Nanobody substitutions against a Thermosporothrix DUF4440 protein

The target is a DUF4440 domain-containing protein from Thermosporothrix, possibly a single domain of it: MENVATIDEQAIRSLYQQLIDAWNNGDGQAYGAVFTEDASYVDVTGTNTQGRHAISASHQHMFQTFLKGSQLVATITSIRFLRPDVALLHVLGNTLLPGQTELAPDRATMETAIAVKEQGKWLFAALQNTRIMQMPPRQ

The starting nanobody, numbered sequentially along its chain, is: QVQLVESGGGLVQPRGSLRLSCAASGFTVNQAAMSWYRQAPGKEREMVSTIYGSSGSTNYSDSVKGRFTISRDNAKNTVYLHMNSLKPEDTAVYYCNAITALGSPWGQGTQVTVSS

In silico complex, binder last:
């Protein structure tokens, strides 16, 4: 017998896969579509982009400029339901830049996301991406 | 490829002043979190100051507040640490760090020595 948390967990994993696919296709509109209308996105620099349309536009710009051709590599490390309709995710992420064959530790991230269920559909209401700090070689 | 090069370190007398520079390439300093760290011999690297993204908001450790100022020149793609009222305890290797979408580079460091 399958419980509601199992079905919702599958939906949330599918939602995150849509985010990965949008990144890898360089599609800012598809990227923004996984977010709620009023979502908050905080990137690794600490910049907060507010709202689906702004999230779409900022990512479209990145995909056309300094992240053009990059691939998002990500693993959901946990999904915890705070409420039946609210989930907290942690995601270990990195990017592969064009012309590179291996992931670089200095682009590794731990991401926190809040997913909410609205009208039977899961969307991300908040996402914060944290750079995993790499300590430099000792002198 | 993202890179940082520090300069401007040296020997200075107590209560003196010094300006460190961190020249960036491969990314734009106003679209990154730019920080100065320092490491004295036998100690862990510690945060000194940060200037954030397009907003230009700044933060300072308590040990340097009122004496040090972080700033940037977007036209030169360079971040500065203006150090005033220097003390012997400010003696350290000073490192620049950036957190960017393309990577999180460190510079190789510049030595600041405040004579006792």
């Amino acid at each position: 017998m399958e419980n509601v948390a199992t079905i919702d967990e599958q939906a949330i994993r599918s939602l995150y896969q849509q985010l990965i696919d949008a990144w890898n296709n360089g599609d800012g509109q598809a990227y923004g579509a996984v977010f709620t209308e009023d979502a908050s996105y905080v990137d690794v620099t600490g910049t907060n982009t507010q709202g689906r349309h702004a999230i779409s536009a900022s990512h479209q710009h990145m995909f056309q400029t300094f992240l053009k051709g990059s691939q998002l590599v990500a693993t959901i490390t946990s999904i915890r339901f705070l409420r039946p309709d609210v989930a907290l995710l942690h995601v270990l992420g990195n990017t592969l830049l064009p012309g590179q064959t291996e992931l670089a530790p200095d682009r590794a991230t731990m991401e926190t996301a809040i997913a909410v269920k609205e009208q039977g559909k899961w969307l991300f209401a908040a996402l914060q991406n944290t750079r995993i700090m790499q300590m430099p070689p000792r002198q | 490829q993202v890179q940082l090069v520090e300069s401007g370190g040296g020997l200075v007398q107590p209560r003196g002043s010094l300006r460190l520079s961190c020249a960036a390439s491969g990314f734009t300093v106003n679209q990154a979190a730019m920080s100065w760290y320092r490491q004295a011999p036998g100690k862990e690297r510690e945060m000194v100051s940060t200037i954030y993204g397009s907003s230009g908001s700044t933060n300072y450790s308590d040990s340097v507040k009122g004496r040090f100022t972080i700033s940037r020149d977007n036209a030169k793609n360079t971040v500065y640490l203006h150090m005033n009222s220097l003390k012997p305890e400010d003696t350290a290797v000073y490192y620049c760090n950036a957190i960017t979408a393309l990577g999180s580079p460190w510079g190789q460091g510049t030595q600041v020595t405040v004579s006792s």

All structures and binding effects here are predicted by a model, and none comes from an experiment.

1. Problem: What does A101Y, in CDR3 of the starting nanobody, do to predicted binding? Solution: The modelled interaction gets much stronger, and this mutant becomes the working design. A101 touches only target F66 and L67. Y101 keeps those contacts, reaches target W23, D43, T45 and M62, and hydrogen-bonds to D43. Tyrosine probably suits this site because its ring can lie among the nonpolar side chains while its hydroxyl offers the aspartate a partner.

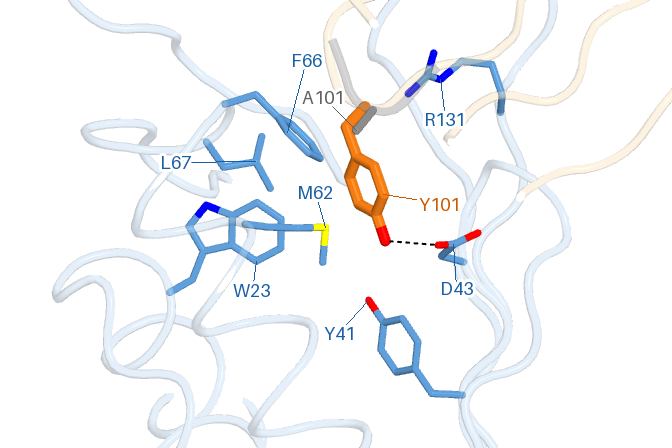
A101Y near target W23, D43, M62, F66 and L67, with the old side chain gray, the new one orange and target residues blue. Dashes in these pictures mark polar contacts in a single prediction; only those that persist from model to model count as bonds in the text.

2. Problem: How does the working design respond to L102E, the next position along CDR3? Solution: Computed binding is about the same, and L102 stays. The leucine rests against target F66 and L97, whereas the glutamate touches only F66. Since a charge can replace the hydrophobic side chain with little effect, the L97 contact seems to contribute little.

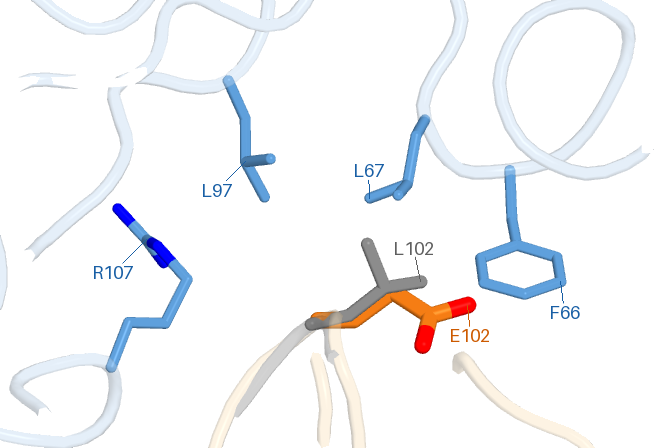
L102E with target F66, L67, L97 and R107.

3. Problem: What happens with Y101I, which trades the aromatic ring for a branched aliphatic group? Solution: Computed binding goes down sharply, so Y101 is kept. I101 touches target F66 and L67 but loses W23, T45, M62 and D43, including the hydrogen bond. Binder L102 also loses contact with target L97. Hydrophobicity alone appears insufficient without the tyrosine's reach and polar tip.

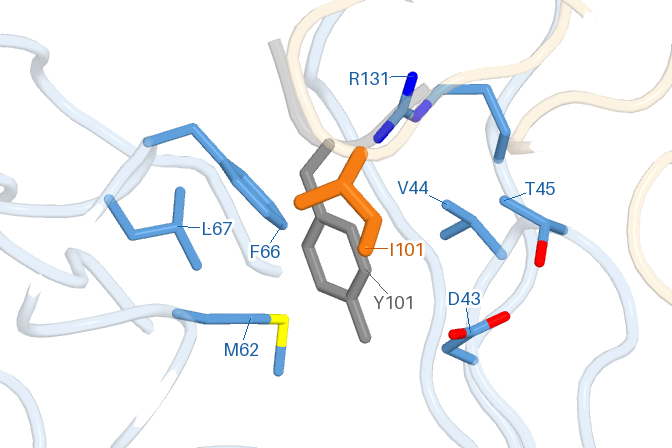
Y101I with target D43, M62, F66 and L67.

4. Problem: What follows from removing a CDR3 side chain with T100G? Solution: The mutant is far inferior by the score and is dropped. T100 hydrogen-bonds to target R131 through its backbone, which glycine could also do in principle. However, the mutant cannot be placed reliably on the target, so its contacts are unknown. One possibility is that threonine helps shape the loop and glycine leaves it too flexible.

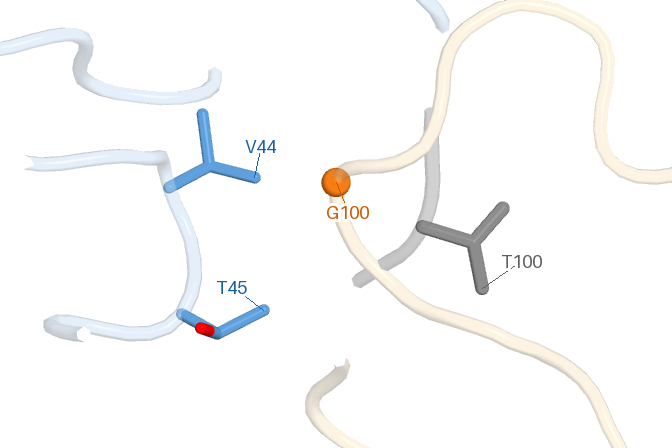
T100G with target V44 and T45.

5. Problem: How does the CDR3 pair I99S + L102V compare with the working design? Solution: The modelled interaction is essentially unchanged, and neither substitution is kept. I99 lies against target V44 and R131, while S99 instead hydrogen-bonds to the V44 backbone. The shorter V102 only grazes target F66, L67, L97 and R107, and binder Y101 gains contact with V44. The new contacts may offset the lost packing, but the two substitutions' effects cannot be separated.

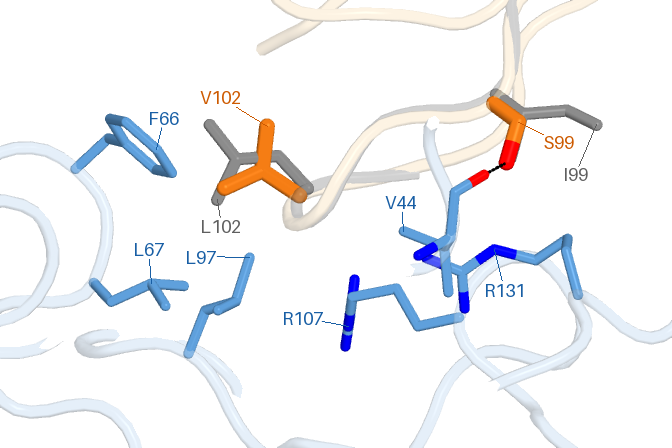
I99S + L102V with target V44, F66, L97 and R131.

6. Problem: What is the effect of a positive charge in CDR3, introduced by Y101R? Solution: The modelled interaction gets weaker, and tyrosine stays. R101 forms a salt bridge with target D43 and still touches M62 and F66, but it gives up W23, T45 and L67. Pairing with the aspartate apparently makes up only in part for the broad ring, though the loss is smaller than with isoleucine.

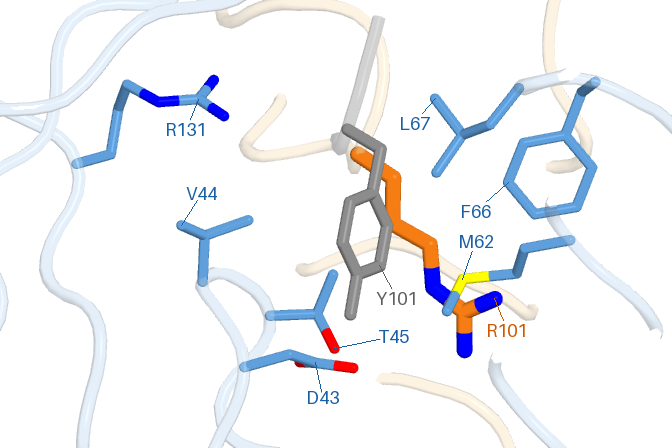
Y101R with target D43, M62, F66 and L67.

7. Problem: How does a bulkier CDR3 residue fare in I99W? Solution: It is far inferior by the score, so I99 remains. W99 keeps target R131 and reaches M133 but leaves V44, which binder Y101 now touches. Further along the loop, binder S104 loses its backbone-to-backbone hydrogen bond with target D106. The large indole may fit poorly beside V44 and shift the loop.

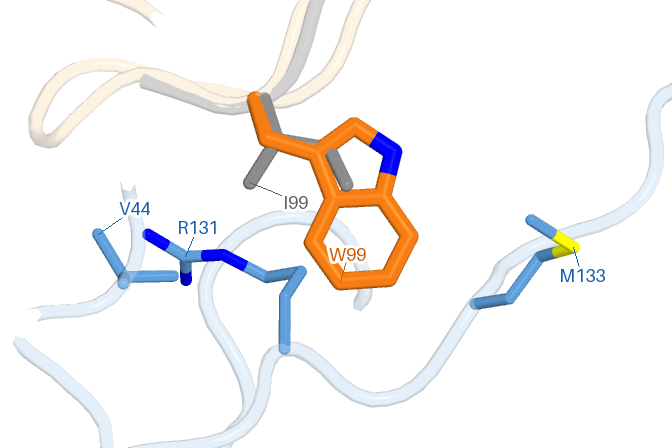
I99W with target V44, R131 and M133.

8. Problem: What does Y52N do in CDR2? Solution: Computed binding goes up, and the mutant becomes the working design, carrying A101Y + Y52N. Y52 only brushes target T45, whereas N52 hydrogen-bonds to the T45 backbone. A compact amide seems better suited to this stretch of target loop than a ring that makes little contact. Binder Y101 also gains target V44, but that happens in mutants 5 and 7 too, without any improvement.

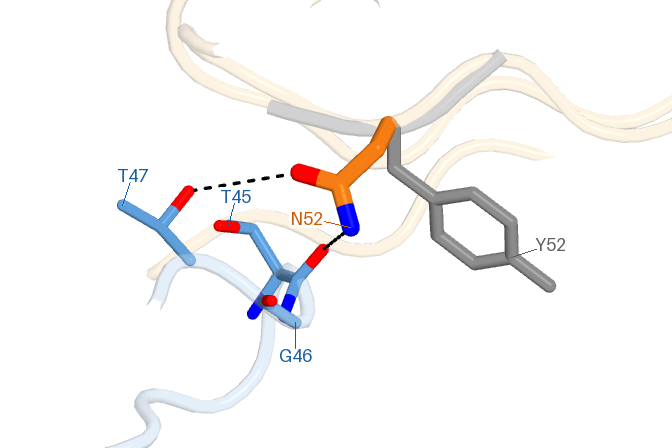
Y52N with target T45, G46 and T47.

9. Problem: What results from combining Y101A + S104N in CDR3? Solution: The modelled interaction gets much weaker, and the pair is discarded. No dependable binding position emerges for the mutant. In the working design, Y101 spans the site from target W23 to L67, while S104 hydrogen-bonds to target D106 and R131 and also lies against R131. Both sets of contacts are put at risk, so this mutant cannot show how much each substitution costs.

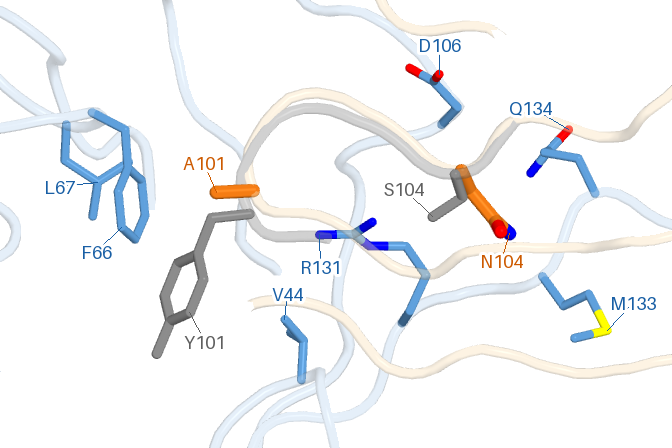
Y101A + S104N laid onto the working design's pose, with target F66, L67, D106 and R131.

10. Problem: How does an added CDR3 ring, from T100Y, affect the prediction? Solution: Computed binding drops steeply, and T100 is retained. Y100 keeps the backbone hydrogen bond to target R131, and binder Y101 gains one to the same residue. However, Y101 loses target V44, and binder Q31 loses target F66. These shifts hardly explain so large a drop. With glycine also faring badly, threonine's size and branching may be what this loop position needs.

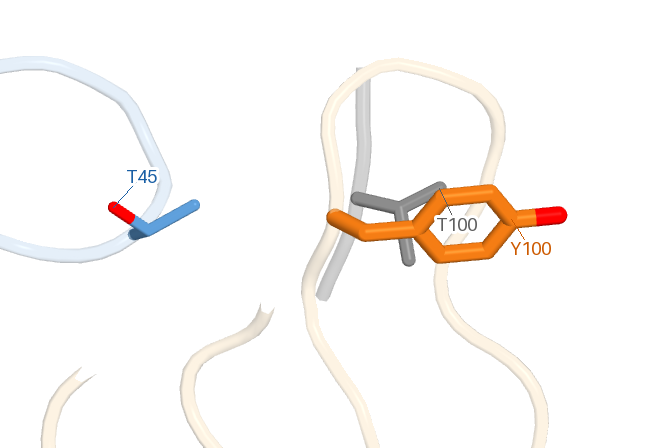
T100Y with target T45.

11. Problem: What does S104K, toward the end of CDR3, do on its own? Solution: The mutant is greatly inferior by the score and is not kept. Its placement on the target is too uncertain for contacts to be read. S104 sits close to target D106 and R131, using both backbone and side chain for hydrogen bonds. Lysine might pair with the aspartate, but it is plausibly too long for this spot and would bring a positive charge near the arginine.

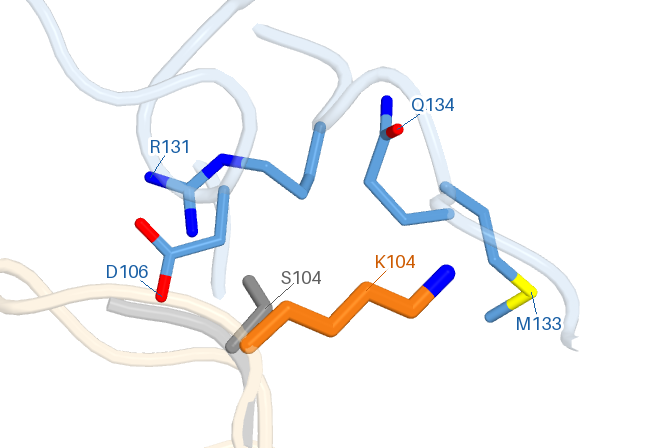
S104K laid onto the working design's pose, with target D106, R131, M133 and Q134.

12. Problem: What comes of A33V + S54L, which enlarges a residue in each of CDR1 and CDR2? Solution: Computed binding goes down, and both original residues stay. V33 touches target T45 just as alanine does, and L54 has only the same faint contact with target T47 as serine. Meanwhile binder Q31 loses target F66. The extra nonpolar bulk finds no new partner and may displace CDR1, though neither substitution can be singled out.

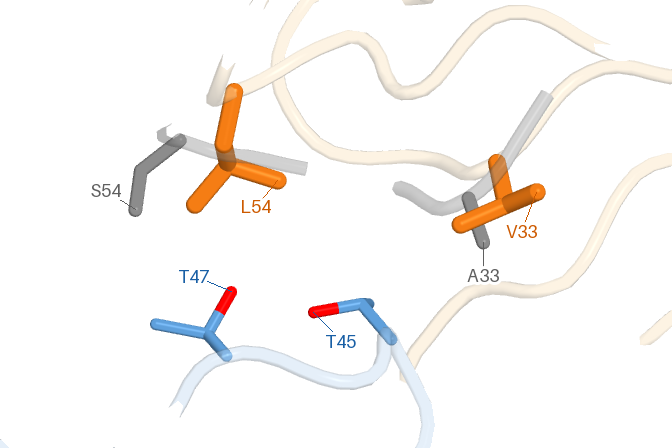
A33V + S54L with target T45 and T47.

13. Problem: How does a smaller, polar aromatic ring perform in Y101H? Solution: The modelled interaction weakens, so Y101 is kept. H101 touches target D43, M62 and F66, but loses W23, V44, L67 and the hydrogen bond to D43. Like arginine, histidine covers part of the site and costs less than isoleucine. Being aromatic is apparently not enough, and tyrosine's length and hydroxyl probably matter too.

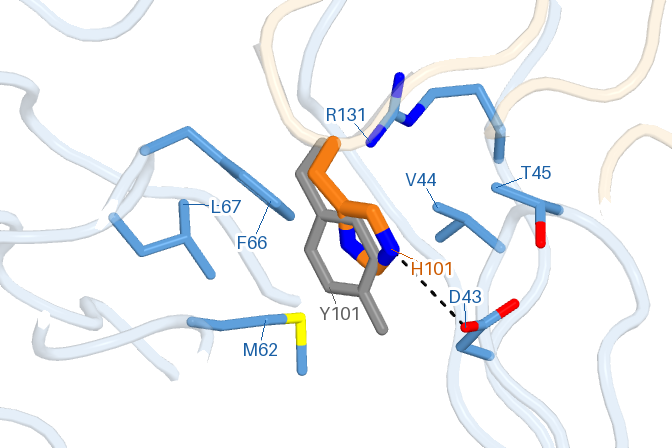
Y101H with target D43, V44, M62, F66 and L67.

14. Problem: What is the result of T28D + Q31Y in CDR1? Solution: This mutant is superior by the score and becomes the working design, adding both substitutions to A101Y + Y52N. Neither T28 nor D28 has a lasting contact with the target. Y31 touches target F66, as Q31 does, and binder Y101 picks up target T45. An aromatic ring may meet the phenylalanine better than an amide can, but neither substitution is tested alone, so the gain belongs to the pair.

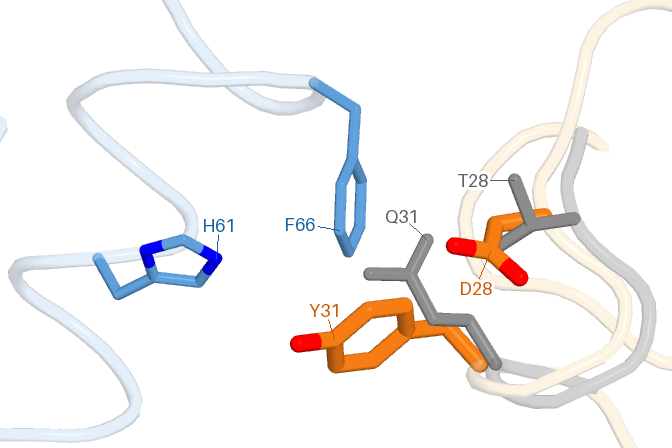
T28D + Q31Y with target H61 and F66.

15. Problem: With the CDR1 and CDR2 substitutions in place, what does Y101A alone do? Solution: Computed binding falls a long way, and the reversion is rejected. A101 touches only target L67, giving up W23, V44, T45, M62, F66 and the hydrogen-bonding partner D43. The gains in the other loops evidently cannot stand in for this tyrosine. Its removal could also be enough to explain the loss in mutant 9, which leaves the effect of S104N unknown.

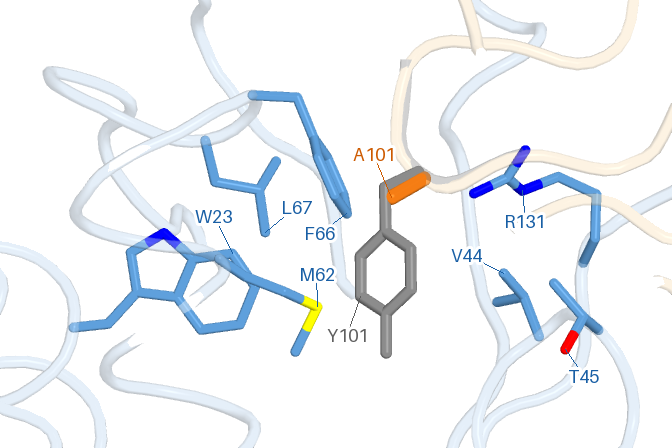
Y101A with target W23, M62, F66 and L67.

16. Problem: How does S104K behave now that the working design carries T28D + Q31Y? Solution: The modelled interaction again gets much weaker, and S104 stays. As before, the model finds no trustworthy arrangement of the complex. Seeing this in both backgrounds supports the inference that the close hydrogen bonding to target D106 and R131 accommodates serine far more readily than a long, positive side chain.

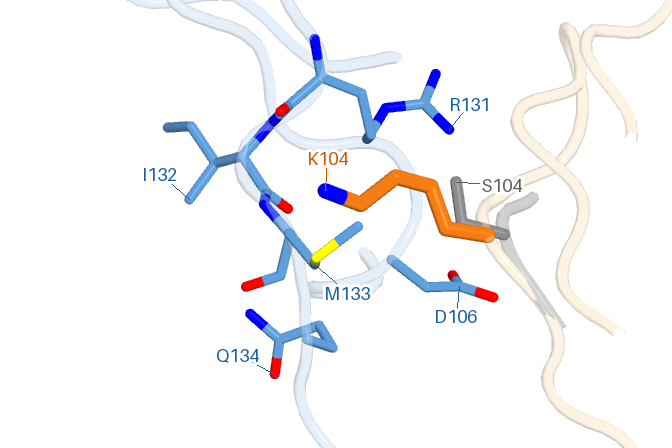
S104K laid onto the working design's pose, with target D106, R131, I132 and M133.

17. Problem: What happens when Y101L puts leucine in the middle of CDR3? Solution: By the score the mutant is far inferior, and it is set aside. L101 touches target D43 and T45, without a hydrogen bond, and loses W23, V44, M62, F66 and L67. Framework Y95 of the binder gains a hydrogen bond to target Q139, while framework W106 loses target M133, suggesting that the nanobody shifts. Like alanine and isoleucine, leucine neither reaches M62 nor offers D43 a polar partner, which may explain why these fare worse than arginine and histidine.

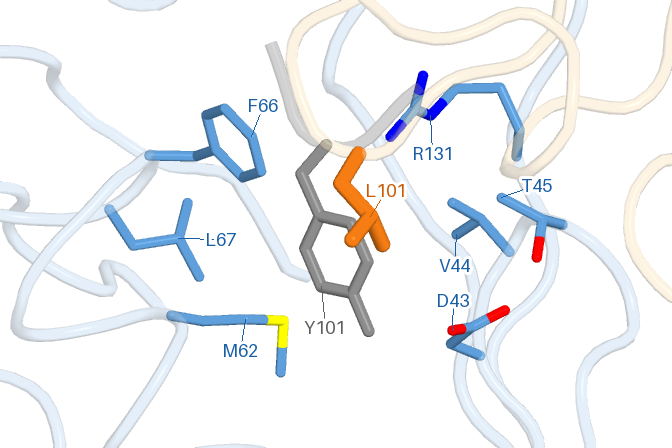
Y101L with target D43, T45, M62 and F66.

18. Problem: What does swapping isomers in CDR3 with I99L do? Solution: Computed binding goes down greatly, so I99 is kept. L99 still touches target R131 but loses V44, and binder Y101 loses target T45. The two side chains are the same size, so the position of the branch seems to matter. Leucine and tryptophan both lose V44 and fare badly, whereas the serine-containing mutant holds V44 by a hydrogen bond and stays level. Contact with V44 may therefore be what this position must supply.

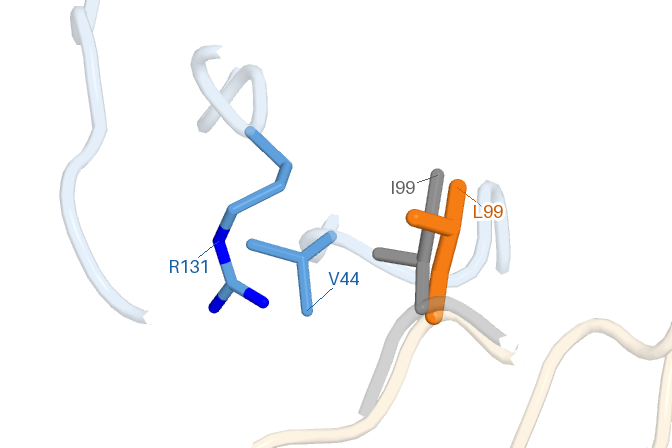
I99L with target V44 and R131.

The best design overall is mutant 14, which carries T28D + Q31Y + Y52N + A101Y. It is far superior to the starting nanobody by the score, and its interface is predicted with confidence.

Its sequence is: QVQLVESGGGLVQPRGSLRLSCAASGFDVNYAAMSWYRQAPGKEREMVSTINGSSGSTNYSDSVKGRFTISRDNAKNTVYLHMNSLKPEDTAVYYCNAITYLGSPWGQGTQVTVSS

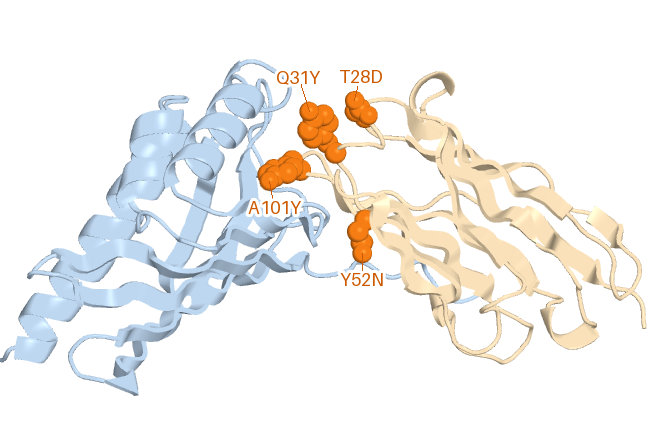
The whole final complex, with the target pale blue, the binder pale orange and the side chains that differ from the start as orange spheres.

The predictions favor an interface built around CDR3. Above all, they favor tyrosine at binder position 101, where it covers target W23, V44, T45, M62, F66 and L67 and hydrogen-bonds to D43. Around it, they favor isoleucine at 99 against target V44 and R131, threonine at 100 with its backbone bonded to R131, and a small hydrogen-bonding serine at 104 beside D106 and R131. Position 102 appears more tolerant.

Outside CDR3, the predictions favor a compact amide at binder 52 near the target T45 backbone, and Y31 against target F66, tested only together with D28. Binder framework residues Y37, R45 and W106 cover the target's M133 to P136 stretch, with W106 hydrogen-bonding to the Q134 backbone, although no mutant tests their importance.

The computed results argue against aliphatic residues at binder 101 and, less strongly, against arginine or histidine there. They also disfavor leucine or tryptophan at 99, glycine or tyrosine at 100, lysine at 104, and added nonpolar bulk at 33 and 54 together.